User: A tryptophan in a loop marks the binding site on this target, odorant binding protein 3 from Tribolium, and the binder is a nanobody.

Target sequence: MWSFVTLLFSFLVLASAQKKGKYWTTISECLTEHSMGVEDMKKFDLPAEKMSEEMLCFNKCFYDKLLITDENGEINTDNLMSIPLVNAIDASKHDDLVTCLKKVGKIEECDGVKKIEQCFVEFI

Starting nanobody: QVQLQESGGGLVQAGGSLRLSCAASGTIDFPYIDGWYRQAPGKQREWVAGILTEGDTGYADFVKGRFTISRDNAKNTVFLQMNSLKPEDTAVYYCNRRYLLLLSALSPWGKGTQVTVSS

Computed backbone of the complex, before any changes:
């Protein structure tokens, strides 16, 4: 009886830690991979067409680790609503966002993330 | 959508200090940067300082050593302590939050807070 309650409590703690660690770890990995810090984030205040390859590849790192794109560059919308930022948008726009993303097609180069961002900008 | 509101601007003599505040209406549990920006008349808006969700900070070269960005998580408020102010620091100051999923989108810009530094 007590061990079952202890296991359930441990699972809840681990799940919370994994969720928090997932996003913060993902940020650290992508920042480190691209040798970026807070000062580089000011570069995101530019139109997407003026962004450097480095910044586009940083953003692709994010999409890959969030499972929005798979190992072949294909778009996957199955886990989209589990992302807190996406889940926070107006629910009436969720289907339109999914439809937009499904039209993007395969992403072969980092520059392709601009097509994904256009969908997010329209609905977030 | 998170809304941010700036306050604390005013008129100050060169060499003086001001502390700006940026109150956020809420938060989403996703990585973001809160940033301070400024815009003088006839000039483009420029980044001044930023603070990541986990606390790391960055500064534009023209304010390093004079300005300090900080956050009070309990009040959901970001501050910009401005010391050794110069006439060229005169501008409307804005804060904004960028979630790290988006390349180019920021929260809507507020009205900002005017900082005027007299010689």

How do they meet?

Reply: Every structure and outcome here is computed, not measured. Numbering is sequential along each chain, with no antibody scheme. CDR1 lies against target Tyr23, Ile27 and Leu85, near that tryptophan, Trp24. CDR3 leucines reach target Phe44, Phe62, Tyr63 and Phe120, while the framework meets target Glu39, Lys42 and Asp45.

User: What do P31E, I33M, L52P and L103R do together? Pro31 touches target Tyr23 and Ile27, Ile33 touches Met41, Leu52 grazes Val38, and Leu103 meets Phe44, Met51, Asn59 and Glu117.

Reply: Predicted binding is weaker. Glu31 hydrogen-bonds to the target backbone and Arg103 forms a salt bridge with target Glu117, but Leu103's packing and the hydrogen bonds from binder Ser104 disappear. Those losses may outweigh the gains, though no edit is isolated.

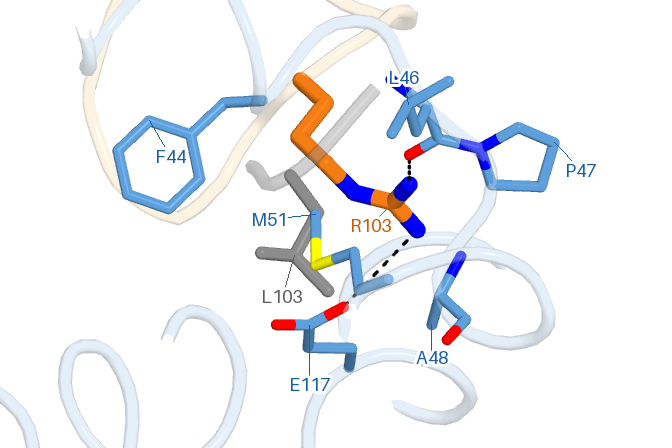
L103R near target Phe44, Met51 and Glu117, with the old binder laid onto the new pose (old side chain gray, new orange, target blue). Each close-up shows one of several predicted models, with close polar atoms joined by dashes; the text counts only contacts that most of the models share.

User: And Y99L? In CDR3, Tyr99 rests on target Leu85.

Reply: This is predicted to weaken binding. Leu99 hardly reaches that residue, and binder Leu101 loses target Leu85 and Phe120. The broad ring probably supports packing around it.

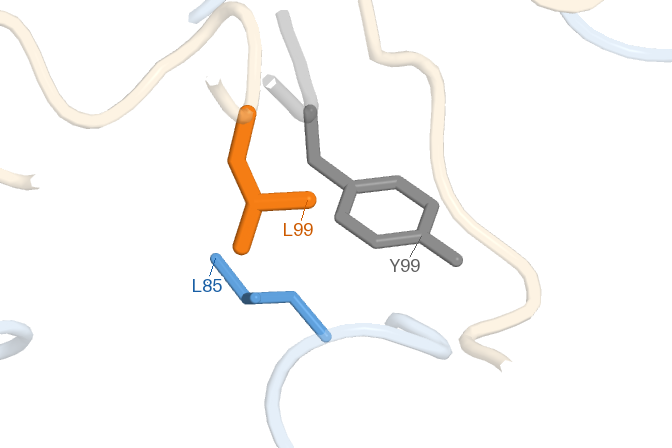
Y99L beside target Leu85.

User: What about E54D, Y59D, Y99E and S104I? In CDR2, Glu54 grazes target Trp24 and Ile27, and Tyr59 grazes Glu39. Tyr99 has its Leu85 contact, and Ser104 hydrogen-bonds to target Glu117.

Reply: The set is computed to be highly unfavorable. No reliable pose emerges, so new contacts are unknown. Placing a charge beside a leucine and removing the serine hydroxyl are both plausible costs.

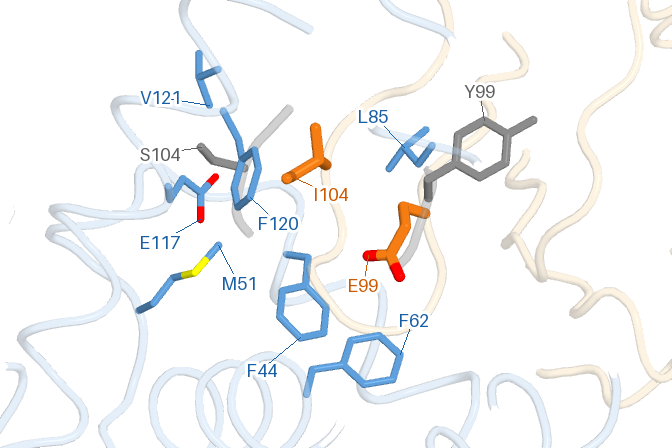
S104I and Y99E laid onto the earlier pose, with target Leu85, Glu117 and Phe120.

User: How does P31Y fare, given Pro31's contacts with target Tyr23 and Ile27?

Reply: Predicted binding is about the same. Tyr31 keeps target Ile27 and exchanges Tyr23 for Trp24, apparently an even trade.

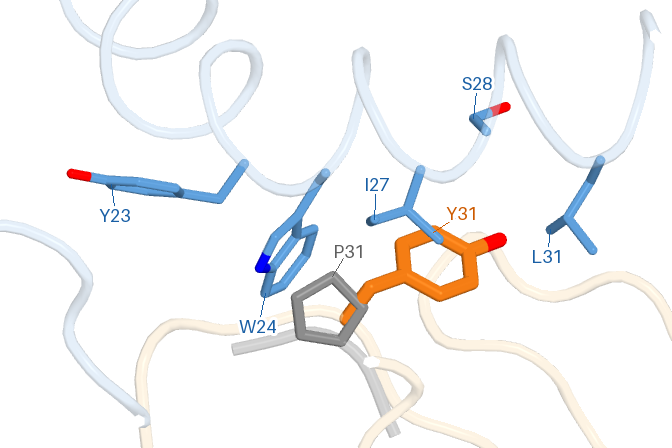
P31Y with target Tyr23, Trp24 and Ile27.

User: What happens with L100W? Leu100, in CDR3, sits against target Ile27 and Phe62.

Reply: It is expected to enhance affinity, and this design becomes the current lead. Trp100 keeps both partners, adds target Met41, Phe44 and Phe58, and hydrogen-bonds to Asn59. The indole likely fills aromatic-lined space that leucine leaves empty.

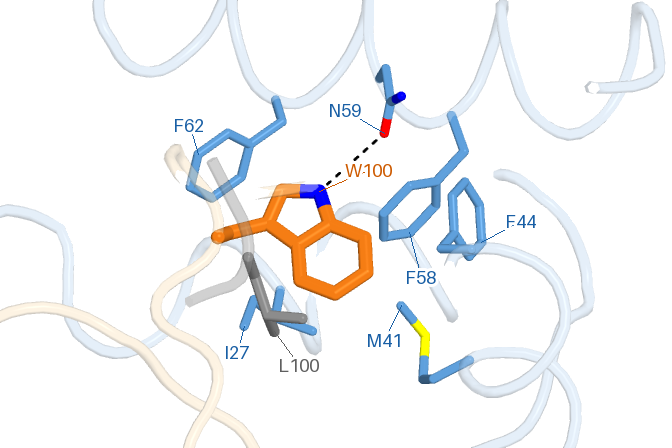
L100W among target Met41, Phe44, Phe58, Asn59 and Phe62.

User: Thr53 in CDR2 leans on target Trp24. What does T53R do?

Reply: Expected affinity is essentially unchanged. Arginine can stack on aromatic rings, but Arg53 only brushes the tryptophan. The current lead stays.

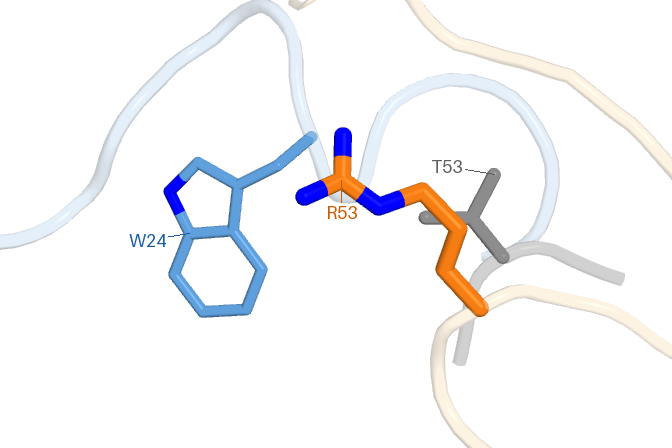
T53R beside target Trp24.

User: And I28M, D29G, L52M and R98N together? Ile28 touches target Pro84, Leu85 and Ala88, Asp29 hydrogen-bonds to the Gly21 backbone, and Leu52 touches Ile27 and Val38. Arg98 holds target Phe44 and forms a salt bridge with Asp45.

Reply: Predicted binding is far weaker, with no dependable pose. Losing the salt bridge may matter, but all three CDRs change at once, so the cause is unresolved.

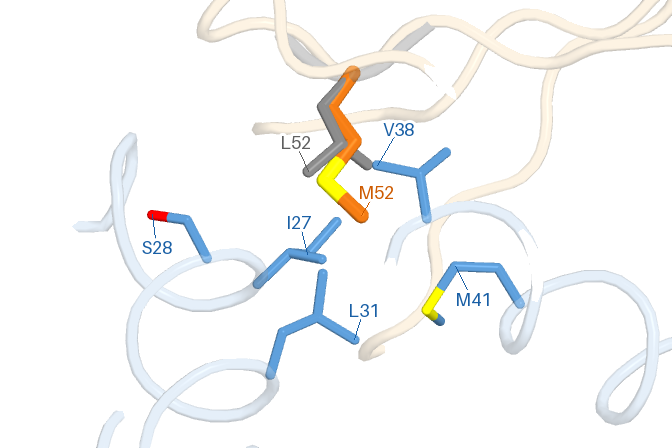
L52M laid onto the earlier pose, near target Ile27 and Val38.

User: What about Y32F? Tyr32 in CDR1 only skims target Trp24 and Ile27.

Reply: The edit is computed to be neutral and is not kept. Phe32 still skims target Ile27, and the hydroxyl seems dispensable here.

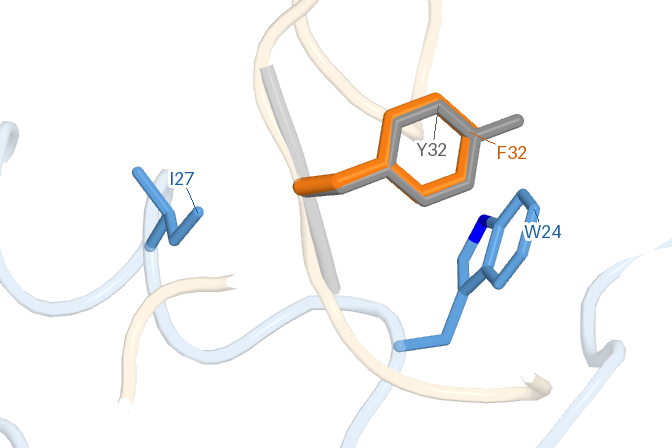
Y32F near target Trp24 and Ile27.

User: How do P31Q, I33V, D56S and L101P fare? Pro31 now touches target Tyr23, Trp24, Ile27 and Phe62, Ile33 touches Met41, and Asp56 grazes Val38. Leu101 lies against target Phe62, Tyr63, Leu85 and Phe120.

Reply: Predicted binding is stronger, and all four join Trp100 in the current lead. Gln31 hydrogen-bonds to the target backbone at Tyr23, Trp24, Thr26, Ile27 and Ser28, where a helix begins. Val33 adds target Ile27, Ser56 stays peripheral, and Pro101 nestles against target Phe44, Phe58, Asn59 and Phe62. Glutamine's amide can both donate and accept hydrogen bonds, which may suit that backbone, but the credit belongs to the set.

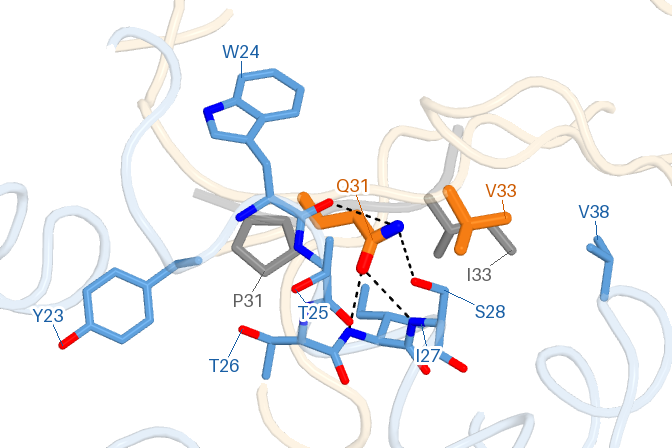
P31Q and I33V with target Tyr23 through Ser28, and Val38.

User: Tyr32 now packs against target Trp24. What does Y32V do?

Reply: It is expected to reduce affinity. Val32 loses the tryptophan, the pose shifts, and binder Asp29 loses its hydrogen bond to that same residue. Since phenylalanine is tolerated earlier, the ring is probably what counts.

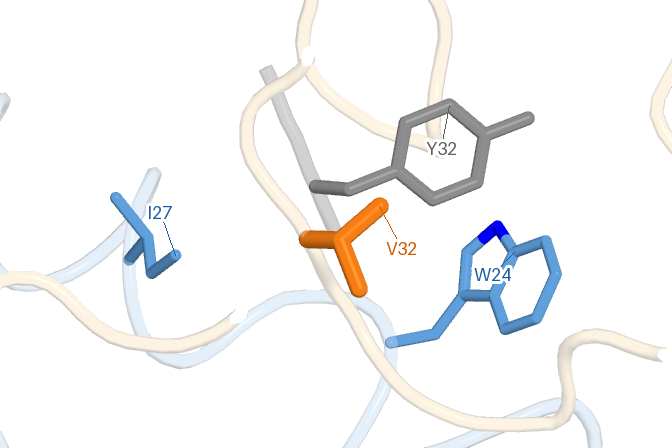
Y32V near target Trp24 and Ile27.

User: And D29V? Asp29 hydrogen-bonds to target Trp24 and touches Pro84.

Reply: Binding is predicted to weaken. Val29 keeps target Pro84, but its side chain cannot hydrogen-bond, and binder Ile28 loses target Pro84 and Leu85. The aspartate may help hold CDR1 in place.

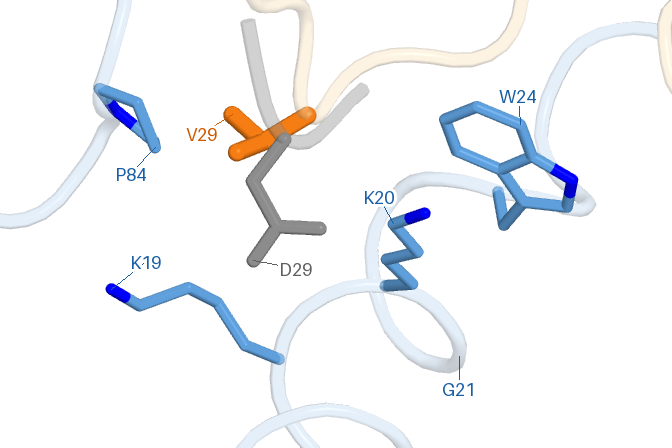
D29V with target Gly21, Trp24 and Pro84.

User: What about L102G? Leu102 in CDR3 contacts target Met51, Asn59 and Glu117.

Reply: This is computed to be favorable, so Gly102 enters the current lead. It makes only glancing contacts, while binder Pro101 gains target Met41. The contacts explain little, though glycine may let the loop settle more comfortably.

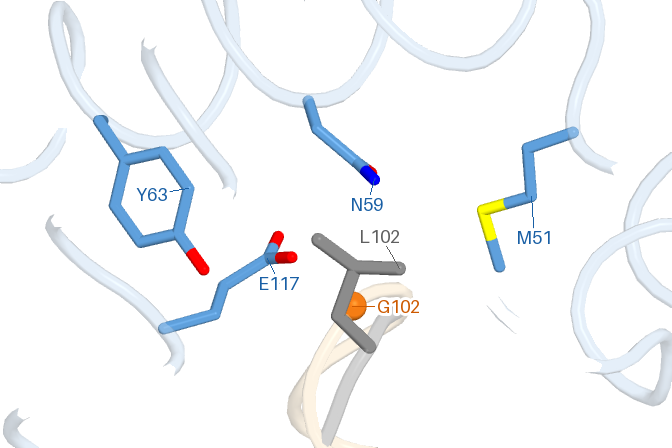
L102G near target Met51, Asn59, Tyr63 and Glu117.

User: What comes of D29M, G50L, L103K and L106F? Asp29 holds target Trp24, Gly50 grazes Val38, Leu103 now rests on Phe120, and Leu106 on Ile124.

Reply: Together they are predicted to weaken binding sharply. Leu50 gains packing on target Val38, but the pose moves. Met29 leaves the tryptophan, Lys103 and Phe106 end up near target Asp45, and Gln31 loses some backbone hydrogen bonds. Disturbing both ends of the interface probably adds up.

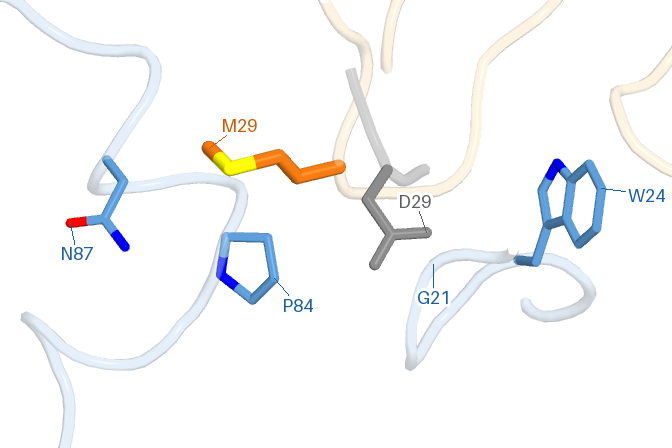
D29M with target Gly21, Trp24 and Pro84.

User: And L103G alone, at that contact with target Phe120?

Reply: Predicted binding is weaker. Gly103 loses the phenylalanine, and binder Trp100 and Pro101 lose target Val86 and Met41, respectively. Unlike its neighbor at 102, this leucine seems to supply useful hydrophobic packing.

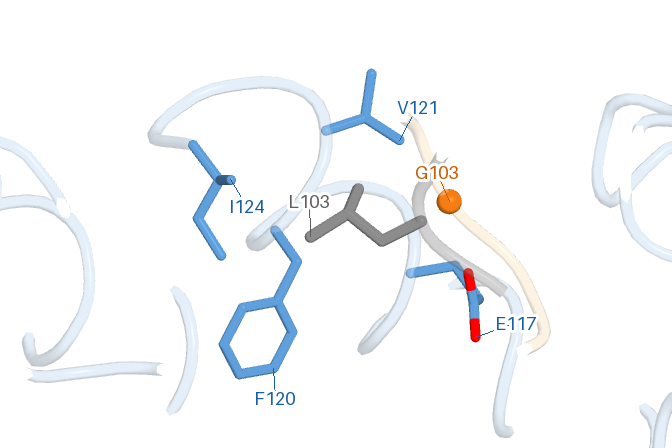
L103G near target Glu117, Phe120 and Ile124.

User: Leu52 now touches target Ile27 and Ser28. How does L52I compare?

Reply: The prediction shows little change, and the current lead stays. Ile52 keeps both contacts and adds target Val38, so a similar-sized aliphatic side chain seems to serve equally well.

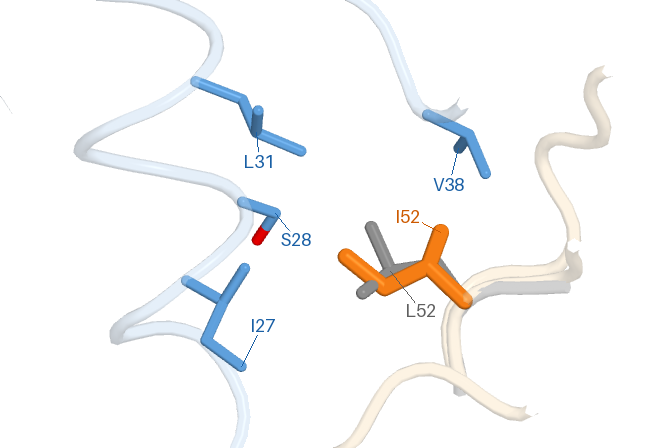
L52I with target Ile27, Ser28 and Val38.

User: What about Q31F, V33I, T53E and W100L? Gln31 has its hydrogen-bond network, Val33 touches target Ile27 and Met41, and Thr53 touches Trp24. Trp100 now lies among target Phe62, Tyr63, Leu66, Leu85, Val86 and Phe120, hydrogen-bonding to Tyr63.

Reply: Expected affinity falls steeply. Phe31 keeps only target Ile27, Ile33 only Met41, and Leu100 touches just Phe44, while Glu53 hydrogen-bonds to the target's Gly21 backbone. The earlier L100W result suggests that losing the indole contributes, and the lost glutamine network may too.

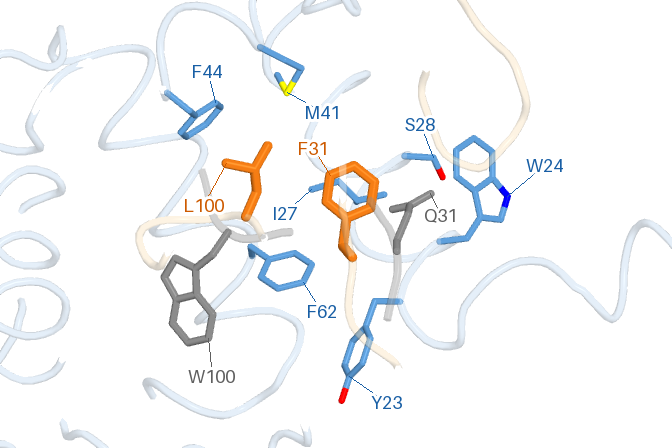
W100L and Q31F with target Trp24, Ile27, Phe44 and Phe62.

User: And D29N, G50N, Y99F and G102P? Asp29 holds target Trp24 and Tyr99 touches Leu85. Gly50 grazes target Val38, and Gly102 grazes Asn59, Tyr63 and Glu117.

Reply: This combination is computed to be very unfavorable. Asn29 loses the hydrogen bond, Phe99 has no consistent partner, and Asn50 and Pro102 make only faint contacts. Gln31's network also thins. Replacing flexible glycines may distort the loops, but the effects cannot be separated.

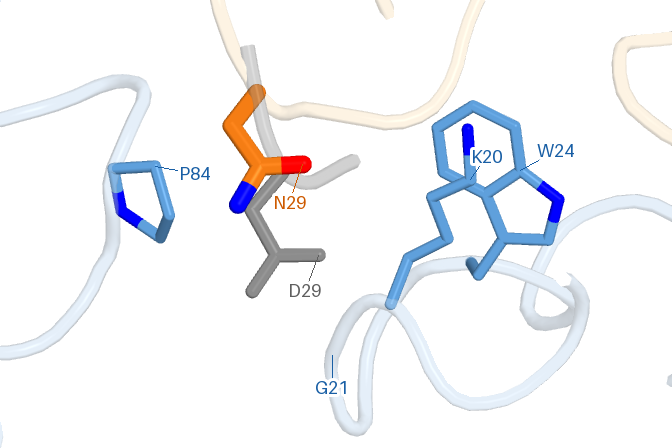
D29N with target Gly21, Trp24 and Pro84.

User: What does L52Y do to Leu52's contact with target Ile27 and Ser28?

Reply: Predicted binding is much weaker, and no trustworthy pose is found. Since isoleucine fits, tyrosine is probably too bulky for this spot.

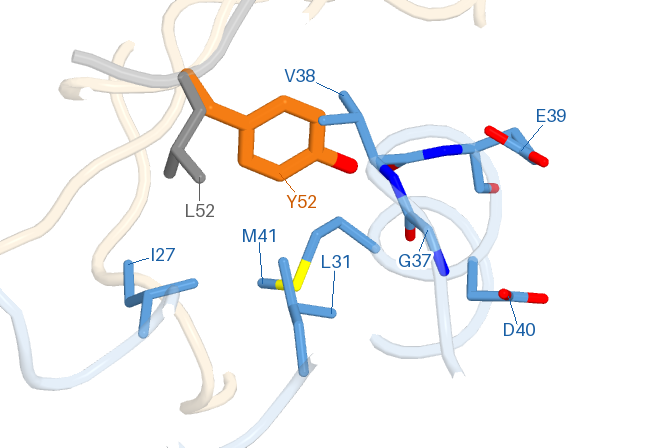
L52Y laid onto the earlier pose, near target Ile27, Leu31 and Val38.

User: Which design comes out best, and what does this target want?

Reply: The best carries P31Q, I33V, D56S, L100W, L101P and L102G. Its predicted binding is far stronger than the start's, with a confidently modelled interface.

Final nanobody: QVQLQESGGGLVQAGGSLRLSCAASGTIDFQYVDGWYRQAPGKQREWVAGILTEGSTGYADFVKGRFTISRDNAKNTVFLQMNSLKPEDTAVYYCNRRYWPGLSALSPWGKGTQVTVSS

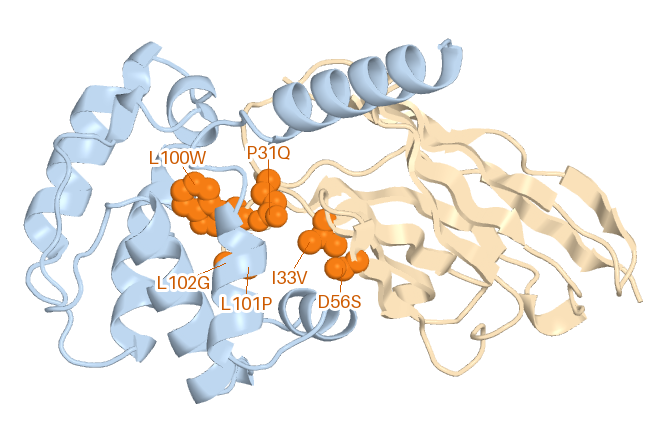
The whole final complex, with the target pale blue, the binder pale orange and the changed side chains as orange spheres.

The predictions favor a CDR3 that fills the target's aromatic region, with tryptophan at 100 near target Phe62, Tyr63 and Phe120, glycine at 102 and leucine at 103. Tyr99 covers target Leu85. Around target Trp24, they favor a hydrogen-bonding aspartate at 29 and an aromatic ring at 32. Binder Gln31, Val33 and Pro101 look well placed, though their support comes only from a combined change. Arg98's salt bridge to target Asp45 is present but never tested alone. Position 52 suits leucine or isoleucine.

The predictions argue against tyrosine at 52, valine at 29 or 32, leucine at 99 and glycine at 103. Positive charge at 103 is also suspect, although it appears only alongside other edits.